Mutations in an antibody Fv directed at an NYN domain-containing protein

The target is an NYN domain-containing protein from Acidobacteriota: MGYLIDGNNLMKTLGVNTRKALLDKLFGLAKLKQVSVVFDGGEENFFPHGSSYKGIKVFYSRNSDADSFIKSFVEGSKERHTLVVVTSDLELASYCRRCGAKTISTKDFSSKLKKLKVEKNEKEDLTVKPEEISQWMRYFGVDEND

The starting Fv, numbered sequentially along each chain, is: VH: QVQLQESGPGLVAPSQSLSITCTVSGFSLTDYSVNWVRQPPGKGLEWLGMITTGGSTDYNSALKSRLSISKDNSKSQVFLKMNSLHTDDTARYYCAREDWLYIDYWGQGTTLTVSS VL: DIVLTQSPASLSASVGETVTITCRASGNVKFHLAWYQQKQGKSPQLLVYYIDYLDDGVPSRFSGSGSGTQYSLKINSLQPEDFGSYYCQHTFGSGYTFGGGTKLEIK

The two are predicted to dock like this:
């Protein structure tokens, strides 16, 4: 599994105004892990529902809400114990943990993304060494012993 | 290119055991779970079971006592074993990748005939 | 396990018609319902997931709907390539199951 992100909640924390701006900030992580984002409201033509954007799966709540979508996903998943739900909504986070998923606040998640971006900018090259990949995996709460 | 390919014995006698291997490519078994589905000739789809990324399994409750699913992540292989075969087990057997709780890629399937 | 009851089991229709296939679940599957299309002699293919999300490349003439225990697949303006078999599936919790199937034939 991977990260299931409350999109509007994270947009507010990061201070980004467009869904594209949010997805662009997730690109580095999506190279390493499965990443899905759930947005409140209707789909956009640029990001049709069910489509991937730079390896990120994009979902919309449409006539429901993102909380209900995320709760249902976690509740029904056999992989929920490896799933990390990204939200600062305390009720949603508590629900997902009771189902057996891991949770991380949008504030803590954004701090981890910021550190990943700084390392990428300082070490931007054509290749990434295996030790560096393991470091990034551990940094985002992934066990490095695979 | 995501691919799944089933390989099995083709013909097996009743009361014997079935072993089918699913070889996958284009993705890692540590990232995606795999499902097994069968289809008897002229009939509908029947879910058999699945194996998670971590190796946990779930089975069709009607068949659970006869089924075993395992995998070898390093060989990119998933295994289906079914014991005590009946002629009613004659079917096309598929392995299929699950993405976000839905099957997005299917193998071609392999046909098993159970006959003396 | 949750049982899915599909109806009709068989359906004849002409090109250009609109058809609806239904799937009734024996328990609440929440949002975890998918539809698969299987053409003669081929492997099944994902058509609709999460009730009403179309898989990539699926024409907009297909639509899914439903809630609770009642779900439908609608095909507007049938095309020759739409004839085949259709299956609903739930993936909520344990014991994934398929519906019995609906064979859509040309009239």
């Amino acid at each position: 599994m991977g990260y299931l992100i409350d999109g509007n909640n994270l947009m507010k924390t990061l201070g980004v105004n467009t869904r594209k701006a949010l997805l662009d900030k997730l690109f580095g992580l999506a190279k390493l892990k499965q990443v899905s984002v759930v947005f409140d409201g209707g789909e956009e033509n640029f990001f049709p529902h069910g489509s991937s954007y730079k390896g990120i799966k994009v979902f919309y709540s449409r006539n429901s809400d993102a909380d209900s979508f995320i709760k249902s996903f976690v509740e029904g998943s056999k992989e929920r114990h490896t799933l990390v739900v990204v939200t600062s909504d305390l009720e949603l986070a508590s629900y997902c943990r009771r189902c057996g998923a891991k949770t991380i606040s949008t504030k803590d998640f954004s701090s981890k993304l910021k550190k990943l971006k700084v390392e990428k900018n300082e070490k931007e090259d054509l290749t990434v060494k295996p030790e560096e990949i393991s470091q990034w995996m551990r940094y985002f709460g992934v066990d490095e012993n695979d | 290119q995501v691919q799944l390919q089933e390989s099995g014995p083709g013909l097996v006698a009743p009361s014997q055991s079935l072993s089918i291997t699913c070889t996958v490519s284009g993705f890692s078994l540590t990232d995606y779970s795999v499902n097994w589905v069968r289809q008897p000739p002229g009939k509908g789809l029947e879910w058999l079971g699945m194996i998670t990324t971590g190796g946990s399994t779930d089975y069709n409750s009607a068949l659970k006592s006869r089924l075993s699913i395992s995998k070898d992540n390093s060989k990119s292989q998933v295994f289906l074993k079914m014991n005590s075969l009946h002629t009613d087990d004659t079917a096309r057997y598929y392995c299929a990748r699950e993405d976000w709780l839905y099957i997005d890629y299917w193998g071609q399937g392999t046909t098993l005939t159970v006959s003396s | 396990d949750i049982v899915l009851t599909q109806s009709p089991a068989s359906l004849s229709a002409s090109v250009g018609e609109t058809v609806t296939i239904t799937c009734r679940a024996s328990g609440n599957v929440k949002f975890h319902l998918a539809w698969y299309q299987q053409k003669q002699g081929k492997s099944p293919q994902l058509l609709v997931y999460y009730i009403d999300y179309l898989d990539d490349g699926v024409p907009s003439r297909f639509s899914g709907s439903g809630s609770g225990t009642q779900y439908s697949l609608k095909i507007n303006s049938l095309q020759p390539e739409d004839f085949g078999s259709y299956y609903c599936q739930h993936t909520f919790g344990s014991g994934y199951t398929f519906g019995g199937g609906t064979k859509l034939e040309i009239k």

All structures and binding outcomes described here are computed rather than measured.

The first round makes VL Tyr53→Asn in CDR-L2, where the tyrosine lies against target His49, Phe59 and Arg62 and hydrogen-bonds to the Tyr60 backbone. The variant ranks far lower than the starting design and is dropped. It yields no reliable complex, but a small polar amide probably covers this partly aromatic patch poorly.

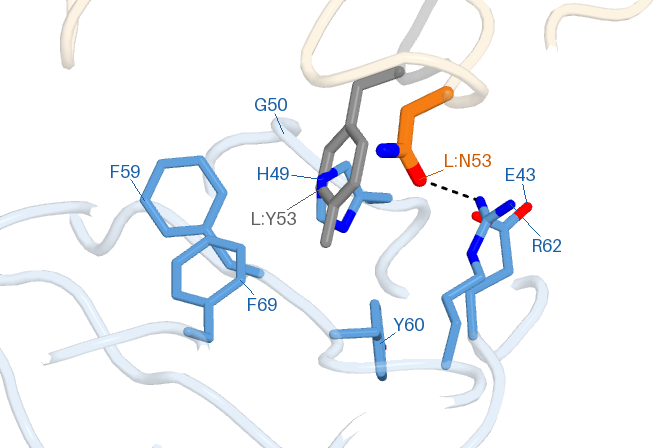
VL Tyr53→Asn near target His49, Phe59 and Arg62, with the old side chain gray, the new one orange and target residues blue. In every panel, a dashed line is a polar contact in that particular model; some don't hold up in repeat predictions, and the text doesn't count them.

The next mutation, VL Tyr50→Phe, removes the hydroxyl from a CDR-L2 ring that touches target Phe69 and Phe73. It is predicted to improve binding and gives the best design so far. Phenylalanine keeps both contacts and adds target Phe59, suggesting that this aromatic cluster prefers a wholly nonpolar partner.

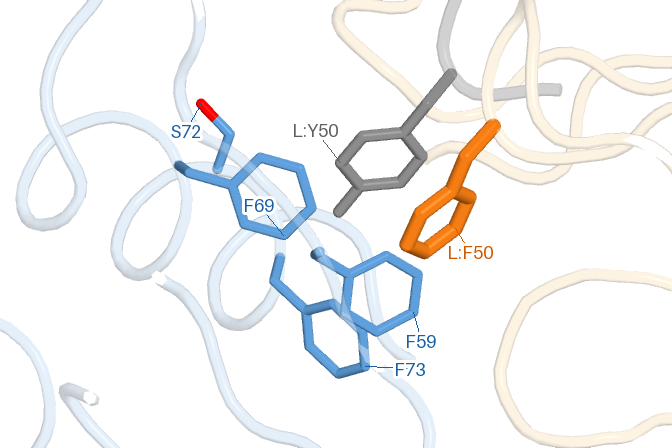
VL Tyr50→Phe among target Phe59, Phe69 and Phe73.

Round three combines the reversal VL Phe50→Tyr, at that cluster, with VH Leu101→Asp in CDR-H3, where leucine meets target Phe73 and Ser77. The calculation strongly disfavors the pair, and neither is kept. No dependable binding mode emerges. The reversal presumably gives up the previous gain, and burying a carboxylate beside target Phe73 may cost more.

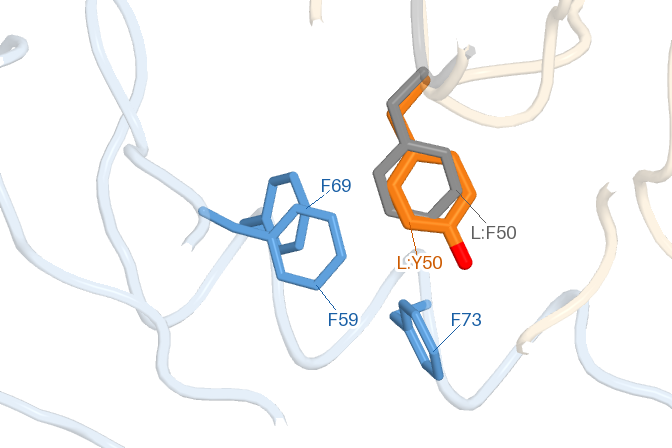
VL Phe50→Tyr beside target Phe59, Phe69 and Phe73.

VH Leu101→Arg then replaces the same leucine, together with VH Ser33→Arg at a CDR-H1 position that only grazes target Glu79. This variant is predicted to bind far worse and is discarded. Its placement is uncertain. A charge may again be unwelcome near target Phe73, although either arginine could be responsible.

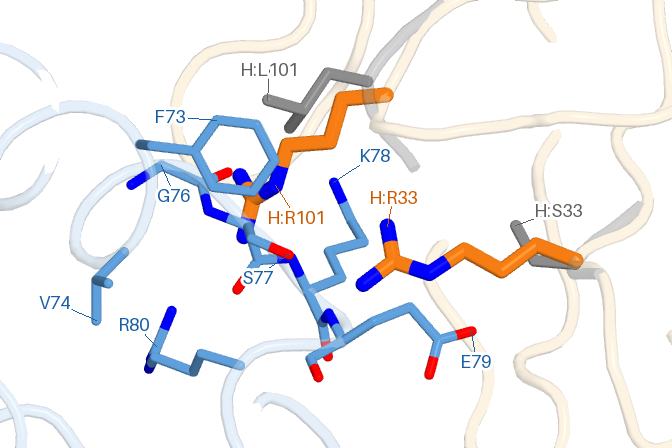
VH Leu101→Arg and VH Ser33→Arg, overlaid on the earlier design's pose, near target Phe73, Ser77 and Glu79.

In CDR-L1, VL Phe31→Tyr adds a hydroxyl to a ring resting on target Phe69 and Ser72. The ranking is essentially unchanged, so phenylalanine stays. Tyrosine touches the same residues, and its hydroxyl seems neither to help nor to interfere.

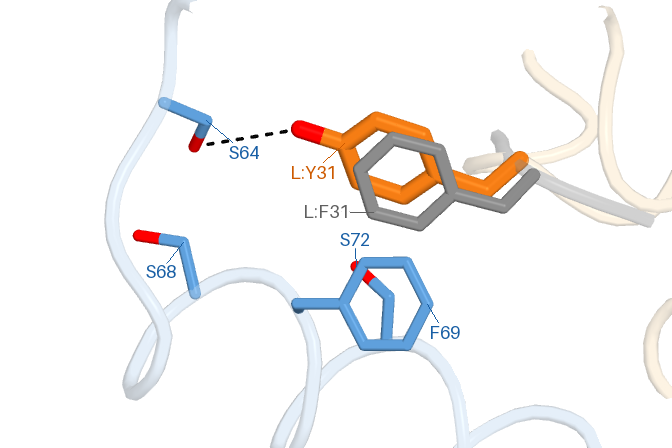
VL Phe31→Tyr next to target Phe69 and Ser72.

Round six makes VL Tyr96→Leu in CDR-L3, replacing a ring that lies along target Lys78. The mutation is predicted to impair binding severely and is not retained. There is no trustworthy structure to inspect, but an aromatic face can support both a lysine's hydrocarbon stem and its charge, which leucine probably cannot match.

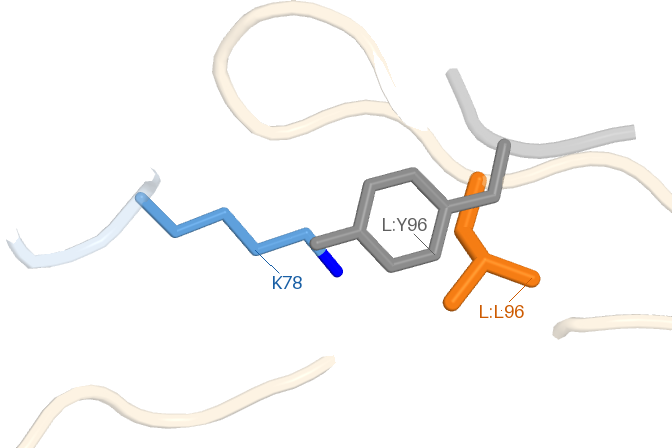
VL Tyr96→Leu beside target Lys78.

VH Trp100→Tyr and VL Phe31→Ile come together. The tryptophan contacts target Gly2, Gln34, Phe73 and Leu83, and the phenylalanine contacts target Phe69 and Ser72. The pair ranks higher, and both are carried forward. VH Tyr100 preserves the old contacts, reaches target Glu79 and hydrogen-bonds to Ser36, while VL Ile31 adds target Phe73. Tyrosine may better suit a site mixing polar and nonpolar groups, but the two contributions cannot be separated.

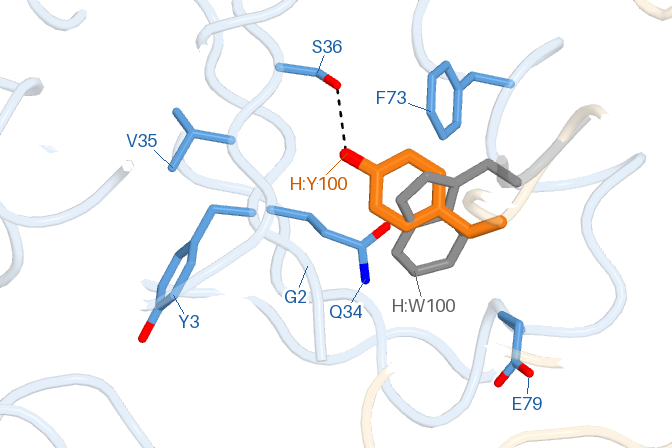
VH Trp100→Tyr among target Gly2, Gln34, Ser36, Phe73 and Glu79.

Round eight introduces VL His32→Lys. The histidine hydrogen-bonds to the backbone of target Ser72 and touches Phe73 and Gly76. The calculation favors the mutation, which joins the best design so far. Lysine bonds to the backbones of target Ser72, Phe73 and Glu75 and lies against Gly76 and Ser77. Its flexible, positively charged side chain probably caps the carbonyls exposed at the end of this helix.

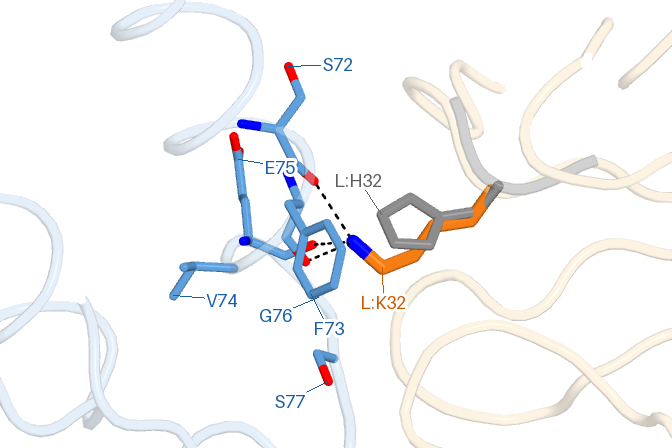
VL His32→Lys alongside target Ser72 through Ser77.

Next, VH Tyr100→Trp and VL Lys32→His restore the starting residues beside target Gly2 and Gln34 and at the helix end, respectively. The variant ranks far lower and is set aside. Tryptophan hydrogen-bonds to target Gln34 but loses Glu79, and histidine retains only the Ser72 backbone bond. Poorer helix capping probably explains part of the loss, and a new salt bridge from VH Asp99 to target Lys57 does not compensate.

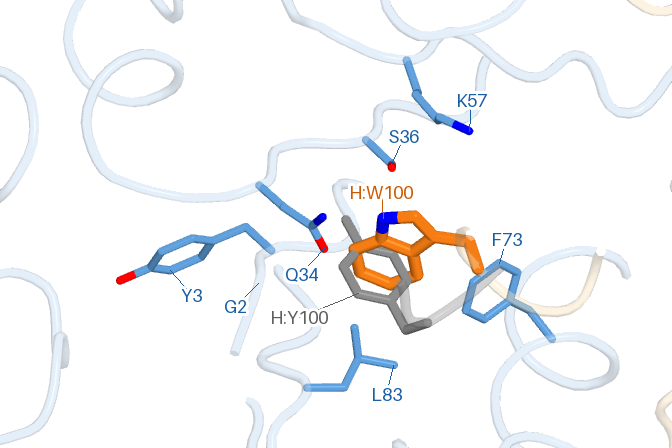
VH Tyr100→Trp near target Gly2, Gln34, Phe73 and Leu83.

Round ten combines VH Ser33→Arg and VH Thr52→Tyr, both beside target Glu79, with VL Lys32→Thr at the helix end. Binding is predicted to be much worse, and none is adopted. The complex cannot be modelled with confidence. Threonine is probably too short to replace the lysine's bonds, and the larger VH residues may crowd the target loop.

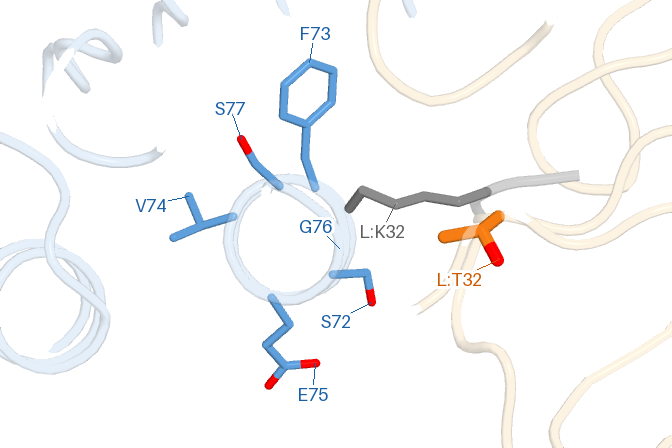
VL Lys32→Thr alongside target Ser72 through Ser77.

The following round makes VH Asp99→Asn, VH Tyr102→Asn and VL Tyr53→Ile. VH Asp99 only brushes target Gln34, and VH Tyr102 hydrogen-bonds to target Lys57. VL Tyr53 now touches target Ser51, Phe59 and Arg62 and bonds to the Tyr60 backbone. The combination is predicted to bind better and becomes the best design so far. VL Ile53 rests on target His49 and Phe59, VH Asn99 remains marginal, and VH Asn102 makes no lasting contact. The VH Tyr100 backbone also gains a bond to target Gln34. No single mutation can be credited, but comparison with round one suggests that VL position 53 needs nonpolar packing more than a hydroxyl.

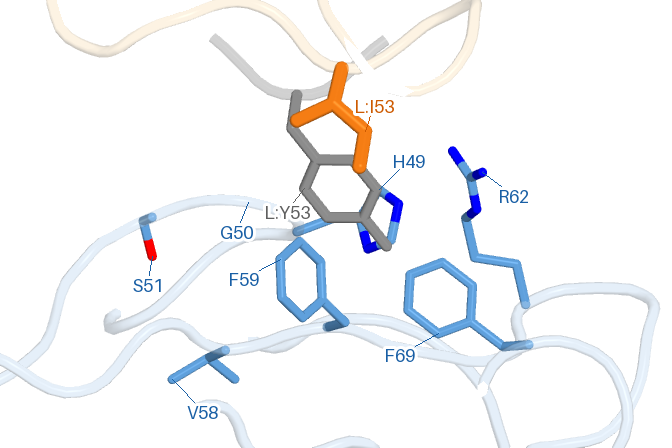
VL Tyr53→Ile near target His49, Phe59 and Arg62.

VH Met50→Arg and VH Leu101→Gly alter a methionine touching target Lys78 and a leucine now set against target Lys57, Phe59 and Phe73. The pair is heavily disfavored by the calculation and is dropped. Arginine scarcely reaches target Lys78 and Glu79, glycine holds no steady contact, and VH Tyr100 loses its bonds to target Gln34 and Thr82. Lost hydrophobic packing and charge repulsion near target Lys78 are both plausible causes.

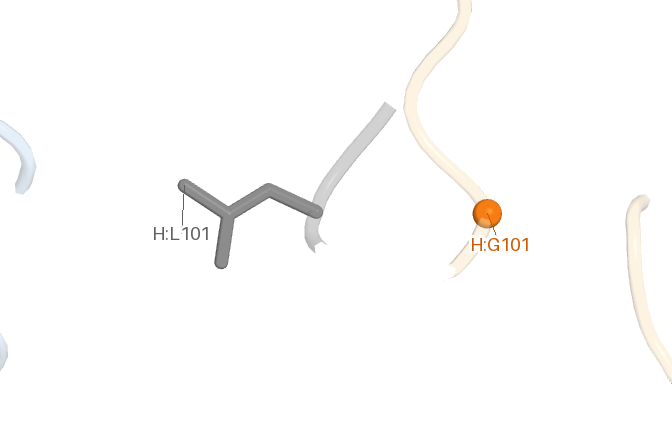
VH Leu101→Gly, with the earlier binder overlaid on the new pose and no target residue near enough to draw.

Round thirteen makes VH Tyr100→Leu, VH Leu101→Trp and the framework mutation VL Tyr49→His. VH Tyr100 packs widely and hydrogen-bonds to target Gly2, Gln34 and Thr82, while the other two residues share target Phe59. Predicted binding stays about level, so the best design so far stands. VH Leu100 keeps target Gly2, Gln34 and Leu83 but lacks the side-chain hydrogen bonds. VH Trp101 adds target Gln34 and a bond to Ser36, and VL His49 bonds to target Lys57. These gains may offset the losses.

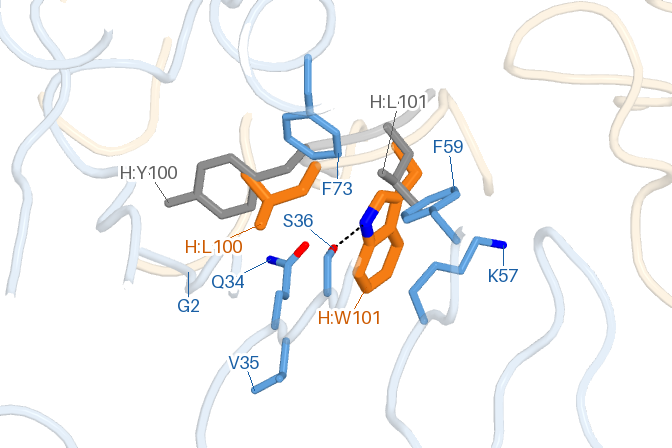
VH Tyr100→Leu and VH Leu101→Trp among target Gln34, Ser36, Lys57, Phe59 and Phe73.

VH Ser33→Arg and VL Thr91→Ser change residues in only glancing contact with target Glu79 and Gly76, respectively. The variant ranks lower and is not kept. Arginine touches target Lys78 and forms a salt bridge with Glu79, while VH Tyr100 loses its contact with that glutamate and VL Ser91 stays peripheral. The contacts do not clearly explain the decline.

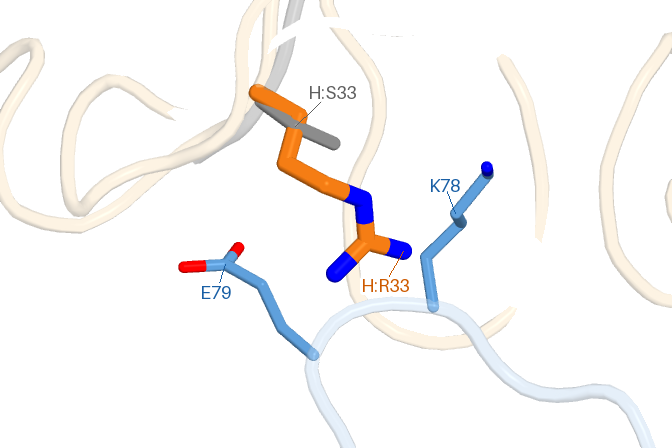
VH Ser33→Arg beside target Lys78 and Glu79.

The best design overall comes from round eleven and is predicted to bind far better than the start. It carries VH Asp99→Asn, Trp100→Tyr and Tyr102→Asn, with VL Phe31→Ile, His32→Lys, Tyr50→Phe and Tyr53→Ile.

Its sequence is: VH: QVQLQESGPGLVAPSQSLSITCTVSGFSLTDYSVNWVRQPPGKGLEWLGMITTGGSTDYNSALKSRLSISKDNSKSQVFLKMNSLHTDDTARYYCARENYLNIDYWGQGTTLTVSS VL: DIVLTQSPASLSASVGETVTITCRASGNVKIKLAWYQQKQGKSPQLLVYFIDILDDGVPSRFSGSGSGTQYSLKINSLQPEDFGSYYCQHTFGSGYTFGGGTKLEIK

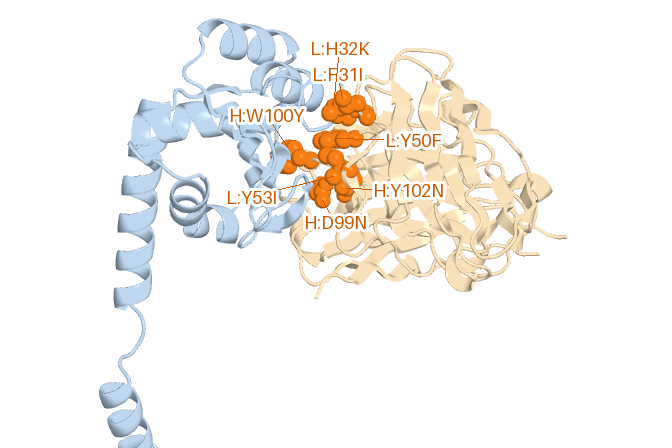
The final complex, with the target pale blue, the binder pale orange and the mutated side chains as orange spheres.

The predictions favor nonpolar cover for target Phe59, Phe69 and Phe73, supplied by VL Phe50, VL Ile53 and VH Leu101. They also favor lysine at VL position 32, against the backbone at the helix end, and a residue that both packs and hydrogen-bonds near target Gly2, Gln34 and Thr82, as VH Tyr100 does. Target Lys78 is held by VH Met50, the VL Tyr96 ring and a salt bridge from VH Asp58, while target Glu79 meets the small, polar VH Thr52 and Thr53. The acidic VL Asp52 and Asp56 pair with target Arg62 and Lys57.

The calculation disfavors asparagine at VL position 53 and leucine at VL position 96. Charged residues or glycine at VH position 101, and arginine at VH positions 33 or 50, also appear best avoided, although that evidence comes only from combined mutations.